The binder covers a surface of thioredoxin domain-containing protein 17, from Cyclophyllidea, that combines a glutamate-rich helix, a partly hydrophobic patch of strands and an exposed loop. All structures and binding changes described here come from computational prediction, and none has been measured.

Target: MPAKQIYVRSHKEIEEKLEEIFASNGGQKVILLLEGSTDMTGESWNKACQEVETLLEPLLNSASEKTVFLMAEVGNEEAWRDEANFFKKHAIYKLTAIPTLFSFTGPESVAKRLDGPACLDKDALTEFFK

Starting antibody Fv: VH: QVQLQESGPGLVKPSETLSLTCTVSGGSINGLFELWTWIRQSPGKGLEWIGHIRVIGRTAYNPSLKSRLTISIDTSKTQFSLKLSSVTAADTAIYYCVRASYSASDTIWGQGTMVTVSS VL: DIQMTQSPSSLSASVGDRVTITCQASQDISNYLNWYQQKPGKAPKLLIYDATKLQTGVPSRFSGSGSGTDFTFTISSLQPEDIATYFCQHNIYGRMAFGGGTKVEIK

The two are predicted to dock like this:
């Protein structure tokens, strides 16, 4: 069965979902994608964010049901250019690029991350899901 | 097996709204990157991509149709829908719903439904 | 927007003939080009994806080649059941465009 896929709308929802998943003690692997928001064309304003979704799809389809995949948006291009962006300032995320992938081992514990261009490297991405 | 079935009126009067529903069976609408797509086929324009919606509610529309077009998704009913307003004879076509992804090999087509725009 | 120009629009050939259909994209689409077969009253059926890859269950007489902007679809030995309309299609970033189609008939 493929990975469970969940859209989260805000950083508060990310935190709530992480607490919920890890409280269940199901032995789940939790992966979070942070990417640029969709613009009026229906696609992310950031090209790399569009490309990473293509690469992720087969990995999510082949991942075990113990994998939970979360996706959240960091804002439109204007919001991303703001150095006060929540995800750039937050102690856990400290974003410098998008897309960025995180692997969590607890609600505030990150085991691995891939930043920006590394998310488009198919070998690095495959290894990240291991 | 995931299967898609289009439903809706086969005849729509000019200036009215064409409304179709695609019912998905044998699976769920829960993948974040699956593209729930409408495509139509007419003698004058052949196969034409109308647009798609993702489960998160994001849409992409053919620019030539965008001003008249709404695609919606209802995950609780495992359905997605098409509304095309102010129709004319040029909108007469077979309408297909399609589960697409960025990988073409995983694409699933519905059987298609004929919609005629006529007085 | 990427335009797909497919030719010819129709052709007639004898059983056993080699049939070739071409498709040209207005921009480089790498290998993101697919070929579909459509019979009357049916939805299109995928034959070739990513320019050259044969879909599961499709006979080996069907093949595709090309990359970039110029693509070719070939039926090595036309069979009676191959009477259909054939379409090229690109799919980059979730948007689709189709060629105008090629009707293939038997003489």
């Amino acid at each position: 069965m493929p990975a469970k896929q969940i859209y989260v709308r805000s950083h508060k929802e990310i935190e709530e979902k992480l607490e919920e998943i890890f409280a269940s003690n199901g032995g789940q692997k939790v992966i979070l994608l942070l990417e640029g928001s969709t613009d009026m064309t229906g696609e992310s304003w950031n090209k790399a964010c569009q490309e990473v979704e293509t690469l992720l799809e087969p990995l999510l389809n082949s991942a075990s049901e113990k994998t939970v995949f979360l996706m959240a948006e960091v804002g439109n291009e204007e919001a991303w250019r703001d150095e006060a962006n929540f995800f750039k300032k937050h102690a856990i995320y400290k974003l410098t690029a998008i897309p960025t992938l995180f692997s969590f081992t607890g609600p505030e514990s990150v085991a691995k991350r891939l930043d920006g261009p590394a998310c488009l490297d198919k070998d690095a991405l495959t290894e990240f899901f291991k | 097996q995931v299967q898609l079935q289009e439903s809706g009126p086969g005849l729509v009067k000019p200036s009215e709204t064409l409304s179709l529903t695609c019912t998905v069976s044998g699976g769920s609408i829960n993948g974040l990157f699956e593209l729930w797509t409408w495509i139509r086929q007419s003698p004058g324009k052949g196969l034409e991509w109308i647009g798609h919606i993702r489960v998160i509610g994001r849409t992409a529309y053919n620019p030539s149709l965008k001003s008249r077009l709404t695609i919606s998704i209802d995950t609780s009913k495992t359905q997605f829908s098409l509304k095309l307003s102010s129709v004319t004879a040029a909108d007469t076509a077979i309408y297909y719903c399609v589960r697409a992804s960025y990988s073409a090999s995983d694409t699933i087509w519905g059987q298609g439904t004929m919609v005629t725009v006529s007085s | 927007d990427i335009q797909m120009t497919q030719s010819p629009s129709s052709l007639s050939a004898s059983v056993g003939d080699r049939v070739t259909i071409t498709c040209q994209a207005s921009q480089d689409i790498s290998n993101y080009l697919n070929w579909y077969q459509q019979k009357p009253g049916k939805a299109p059926k995928l034959l070739i994806y990513d320019a050259t890859k044969l879909q599961t269950g499709v006979p080996s007489r069907f093949s595709g080649s090309g990359s970039g902007t110029d693509f070719t679809f070939t039926i090595s030995s036309l069979q009676p059941e191959d009477i259909a309309t054939y379409f090229c299609q690109h799919n980059i970033y979730g948007r689709m465009a189709f060629g105008g189609g090629t009707k293939v008939e038997i003489k």

H: and L: mark heavy- and light-chain residues, numbered sequentially along each chain, and unprefixed residues belong to the target. Initially, H:L32 and H:I56 lie on the strands, while H:F33 spans strands and helix. H:R54, H:S101, H:Y102 and L:Y93 meet the helix glutamates, and H:T59 and L:R95 hold the loop.

Round 1 makes H:L32I/H:S103Q/L:G94Y. According to the prediction, this variant binds about as well as the parent sequence, which is retained. In CDR-H1, H:I32 keeps the backbone hydrogen bond to Q5 but trades contact with I6 and Y7 for M71. In CDR-H3, H:Q103 engages E57 and P58, and in CDR-L3, L:Y94 reaches the loop and Q50. The added contacts bring no net benefit.

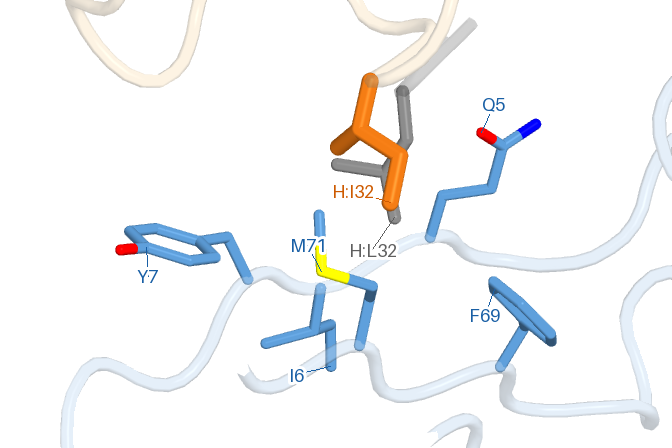
H:L32I beside Q5, I6, Y7, F69 and M71, with the old side chain gray, the new one orange and target residues blue. In every panel, a dashed line is a polar contact in that particular model; only those that persist from model to model count as bonds in the text.

Round 2 makes H:G31N in CDR-H1. Predicted binding strength drops, and the substitution is discarded. The glycine only grazes Q5, and the variant cannot be placed reliably on the target, so contacts offer no explanation.

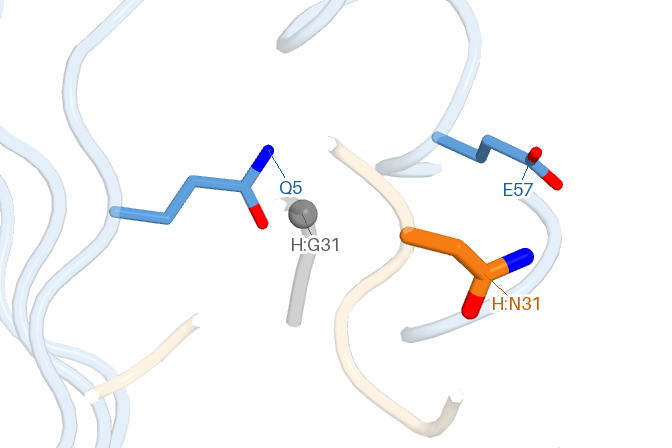
H:G31N near Q5 and E57.

Round 3 combines H:N30K/H:L32F/H:F33V/H:I56L. The computed verdict is strongly destabilizing for binding, and no dependable pose emerges. In the parent sequence, H:L32, H:F33 and H:I56 together cover Y7, L60, F69 and M71. Reshaping them all at once plausibly spoils that hydrophobic fit, though no single substitution can be blamed.

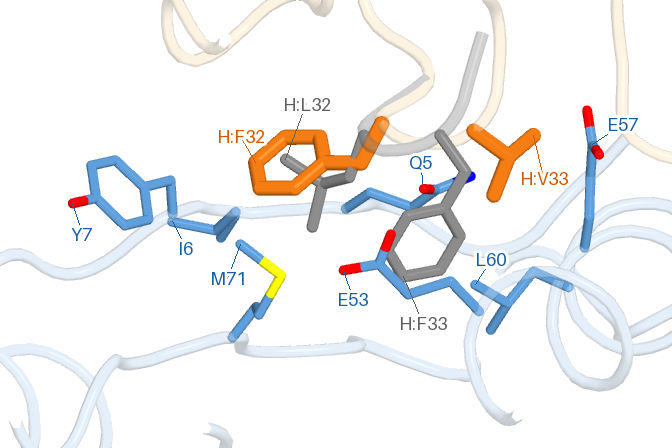
H:L32F/H:F33V overlaid on the parent pose, among Q5, Y7, E53, E57, L60 and M71.

Round 4 makes H:L32Q/H:S101P/H:Y102D/H:S103A. The modelled interaction is greatly weakened, again with an uncertain pose. Proline lacks the hydroxyl that H:S101 offers E57, and aspartate puts negative charge where H:Y102 hydrogen-bonds to E53 and E57. Either could hurt, as could a polar glutamine beside F69.

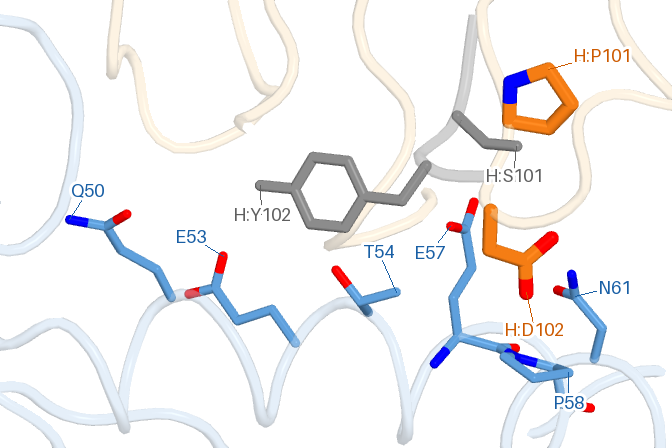
H:Y102D/H:S101P overlaid on the parent pose, near E53, T54, E57 and P58.

Round 5 makes H:R54Y/H:S103Q/H:D106N/L:G94R. The variant is predicted to bind far better and becomes the parent sequence. H:Y54 in CDR-H2 gives up the salt bridge to E53, but L:R94, replacing a glycine with no steady contact, forms its own and lies against Q50. H:Q103 rests on P58 and hydrogen-bonds to N61, while H:N106, only brushing N61, removes a negative charge. These changes plausibly suit an acidic helix, although their individual shares are unknown.

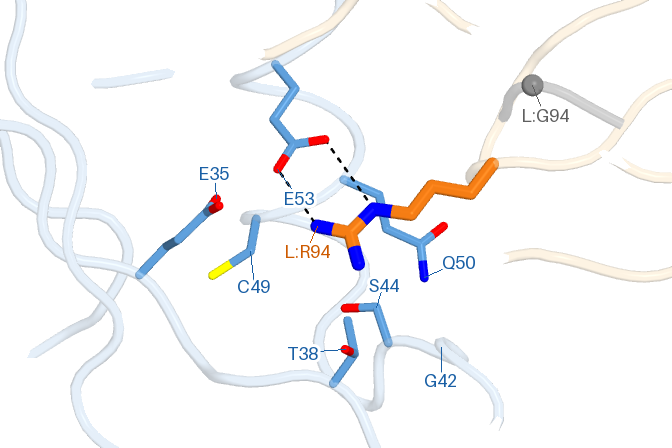
L:G94R with Q50, E53 and the loop residues T38, G42 and S44.

Round 6 makes H:L32Y. Computed binding strength grows, and the tyrosine is carried forward. It retains the backbone bond to Q5, loses I6, and adds packing on M71 and a hydrogen bond to E53. A ring tipped with a hydroxyl seems suited to this border between hydrophobic and acidic surface. Elsewhere, H:Y61 gains a backbone bond to M40, while H:R58 loses its salt bridge to E73.

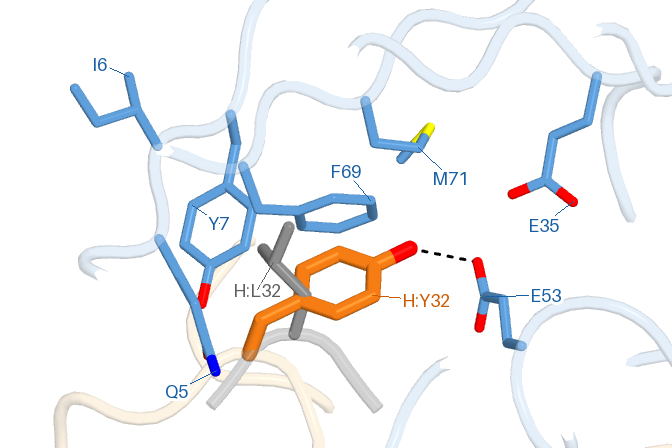
H:L32Y among Q5, Y7, E53, F69 and M71.

Round 7 makes H:Y61T in CDR-H2. The predicted effect on binding is severely destabilizing, so the tyrosine stays. H:Y61 packs against M40 and pairs with its backbone, whereas threonine does neither and merely skims T41. The short side chain probably leaves the loop unsupported, and the return of the H:R58 bridge to E73 does not compensate.

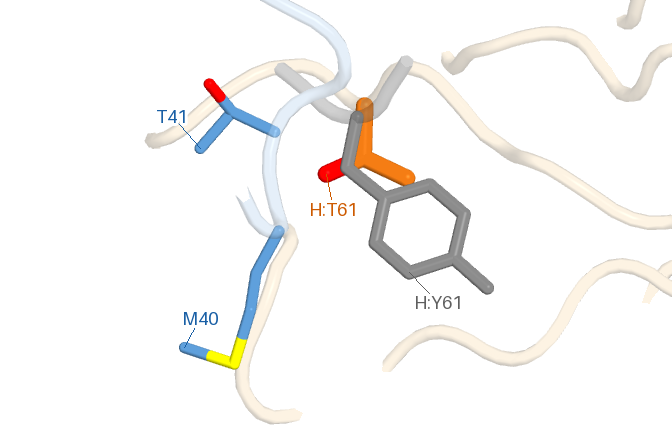
H:Y61T beside M40 and T41.

Round 8 makes H:G31N/H:Y32L/L:M96W. The modelled interaction is strengthened, and all three substitutions enter the parent sequence. H:N31, unfavorable alone in the starting design, now rests against Q5. The restored H:L32 recovers I6 but gives up Y7 and E53. H:R58 regains E73, and H:T59 pairs with the G42 backbone. Position L:96 has no steady target contact before or after, so any contribution from it is presumably indirect.

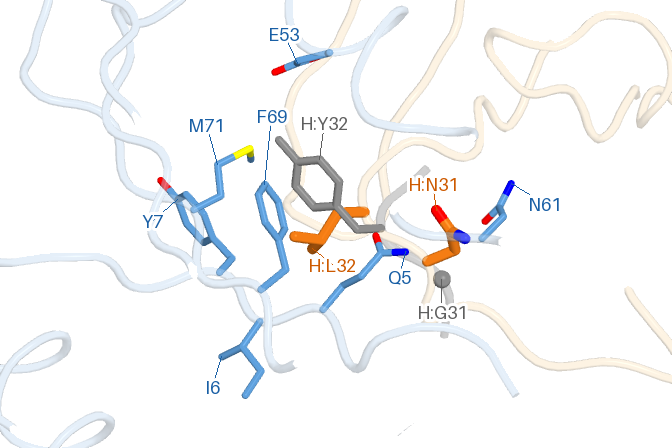
H:Y32L/H:G31N near Q5, I6, Y7, F69 and M71.

Round 9 makes H:Y54R/H:S101G/H:Q103D/L:Q55H. According to the prediction, binding is much worse than for the parent sequence, and the set is rejected. The antibody adopts a different pose in which none of the new residues steadily touches the target. The bonds from H:S101 and H:Q103 to E57 disappear, and an aspartate near that glutamate may be repelled, but the causes cannot be separated.

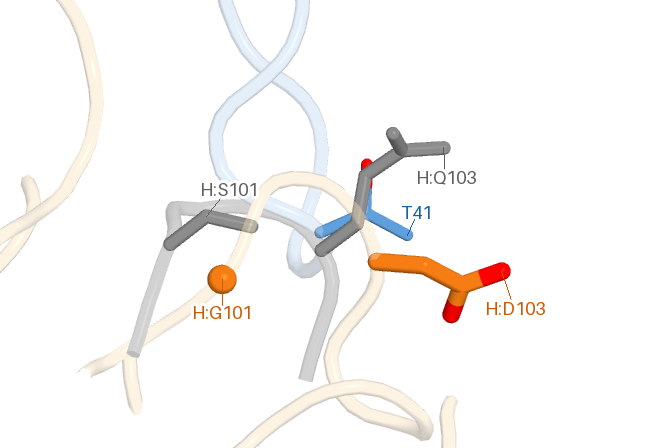
H:Q103D/H:S101G with T41, the old binder overlaid on the new pose.

Round 10 makes H:R58W/H:A60R/L:Y93S/L:R94K. Expected binding strength falls sharply, and the parent sequence stands. In CDR-H2, H:W58 contacts T38, G42 and M71 but cannot replace the arginine's salt bridges to E35, E53 and E73. H:R60 hardly reaches the loop, and L:S93 loses the tyrosine's packing on Q50 and E51. L:K94 keeps the bridge to E53 but leaves Q50. Lost charge pairing and lost helix coverage are both plausible causes.

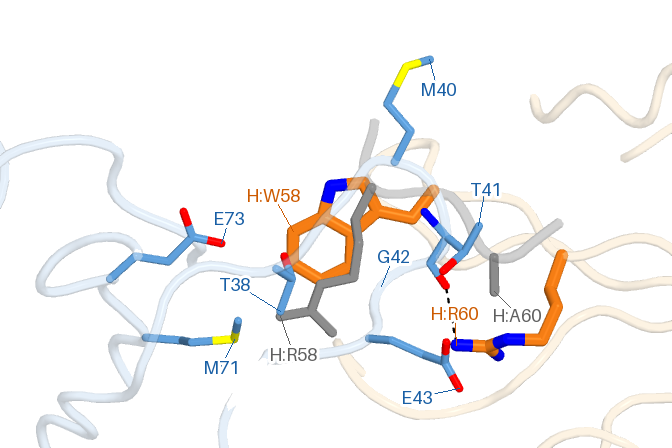
H:R58W/H:A60R near T38, T41, G42, E43, M71 and E73.

Round 11 makes H:Y61R. The computed verdict is destabilizing for binding, and the substitution is dropped. Arginine hydrogen-bonds to the M40 backbone but loses the tyrosine's packing on M40 and its backbone pairing with T41. Together with the threonine result, this suggests that the ring helps seat the loop.

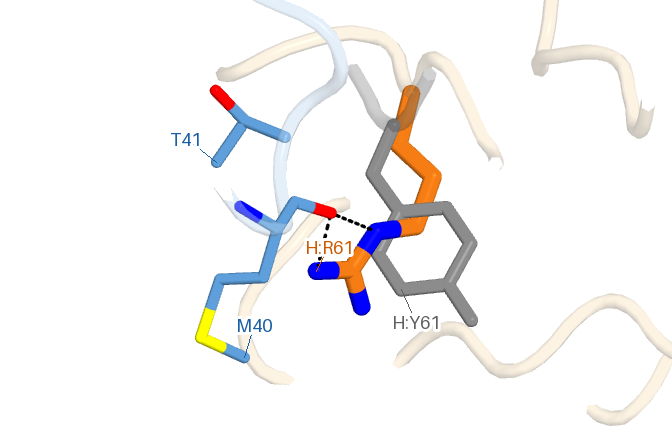
H:Y61R beside M40 and T41.

Round 12 makes H:N31G. The predicted interaction is essentially preserved, and the parent sequence keeps its asparagine. Contact with Q5 fades and H:Y61 loses its backbone bond to T41, apparently at little cost. H:N31 is therefore unlikely to explain the gain in round 8. That points toward L:M96W, perhaps through shaping the antibody's loops, though it is never tested alone.

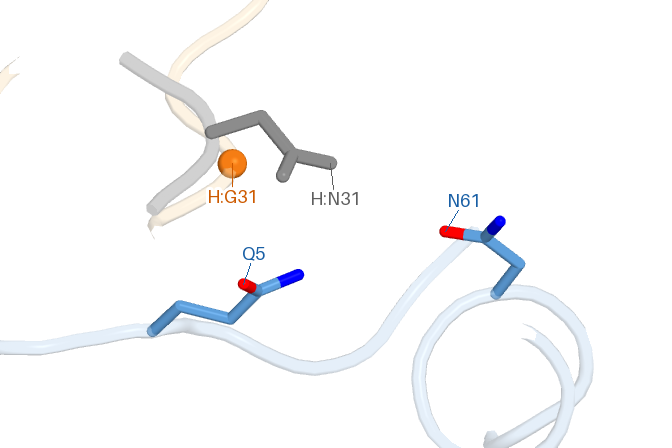
H:N31G near Q5 and N61.

Round 13 makes H:F33T in CDR-H1. The variant is predicted to bind far worse and is set aside, with no trustworthy pose. The phenylalanine lies against L60, F69 and M71 as well as E53 and E57, and a small polar residue probably cannot fill that space. This fits round 3, whose variant also lacks the ring.

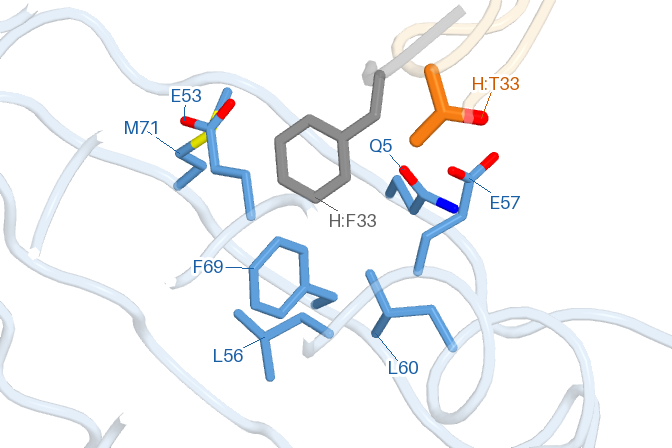
H:F33T among E53, E57, L60, F69 and M71.

Round 14 makes L:R95Y in CDR-L3. Modelled binding strength shrinks greatly, so the arginine remains. L:R95 hydrogen-bonds to T41 and forms a salt bridge with E43, while the uncharged tyrosine scarcely meets either. H:T59 and H:Y61 also lose bonds to the loop, suggesting that the arginine steadies this whole edge of the interface.

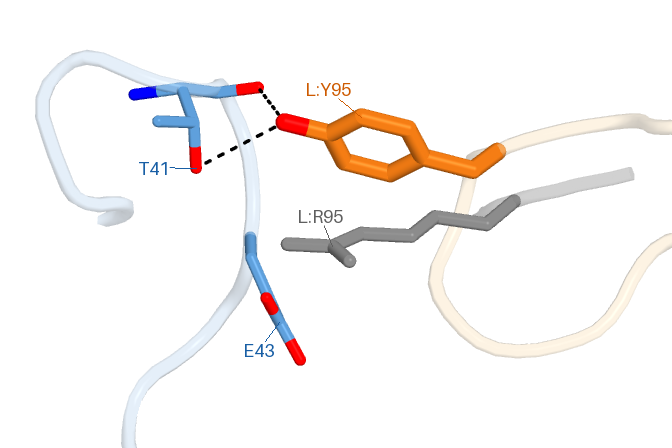
L:R95Y beside T41 and E43.

The best design is the round 8 variant, which carries H:G31N/H:R54Y/H:S103Q/H:D106N/L:G94R/L:M96W. It has a confidently modelled interface and is predicted to bind far better than the start.

Final Fv: VH: QVQLQESGPGLVKPSETLSLTCTVSGGSINNLFELWTWIRQSPGKGLEWIGHIYVIGRTAYNPSLKSRLTISIDTSKTQFSLKLSSVTAADTAIYYCVRASYQASNTIWGQGTMVTVSS VL: DIQMTQSPSSLSASVGDRVTITCQASQDISNYLNWYQQKPGKAPKLLIYDATKLQTGVPSRFSGSGSGTDFTFTISSLQPEDIATYFCQHNIYRRWAFGGGTKVEIK

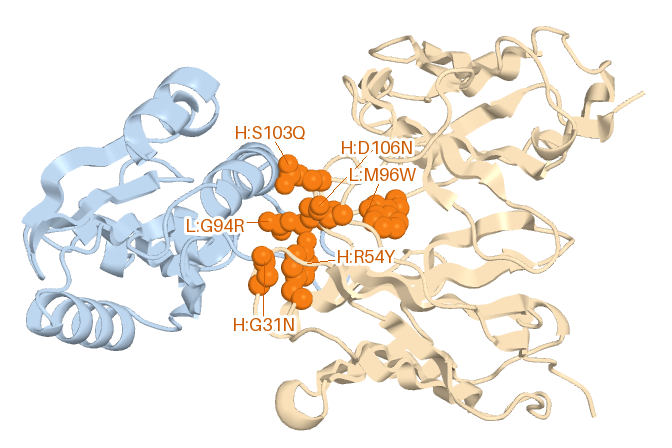
The final complex, with the target pale blue, the binder pale orange and side chains that differ from the start as orange spheres.

The predictions favor a binder that holds strands, helix and loop together. The clearest preferences, each from a single substitution, are phenylalanine at H:33 against L60, F69 and M71, tyrosine at H:61 against M40, and arginine at L:95 for T41 and E43. H:32 accommodates leucine or tyrosine over the strands, and H:31 matters little in the final background.

Evidence from combined substitutions favors arginines at H:58 and L:94 facing the glutamates, hydrogen-bonding residues at H:101 to H:103 along the helix, tyrosine at L:93 over Q50 and E51, and tryptophan at L:96 as possible indirect support. The changes to avoid are shrinking the aromatic anchors, replacing the arginines at H:58 and L:95 with uncharged rings and, more tentatively, placing acidic side chains in CDR-H3 near E53 and E57.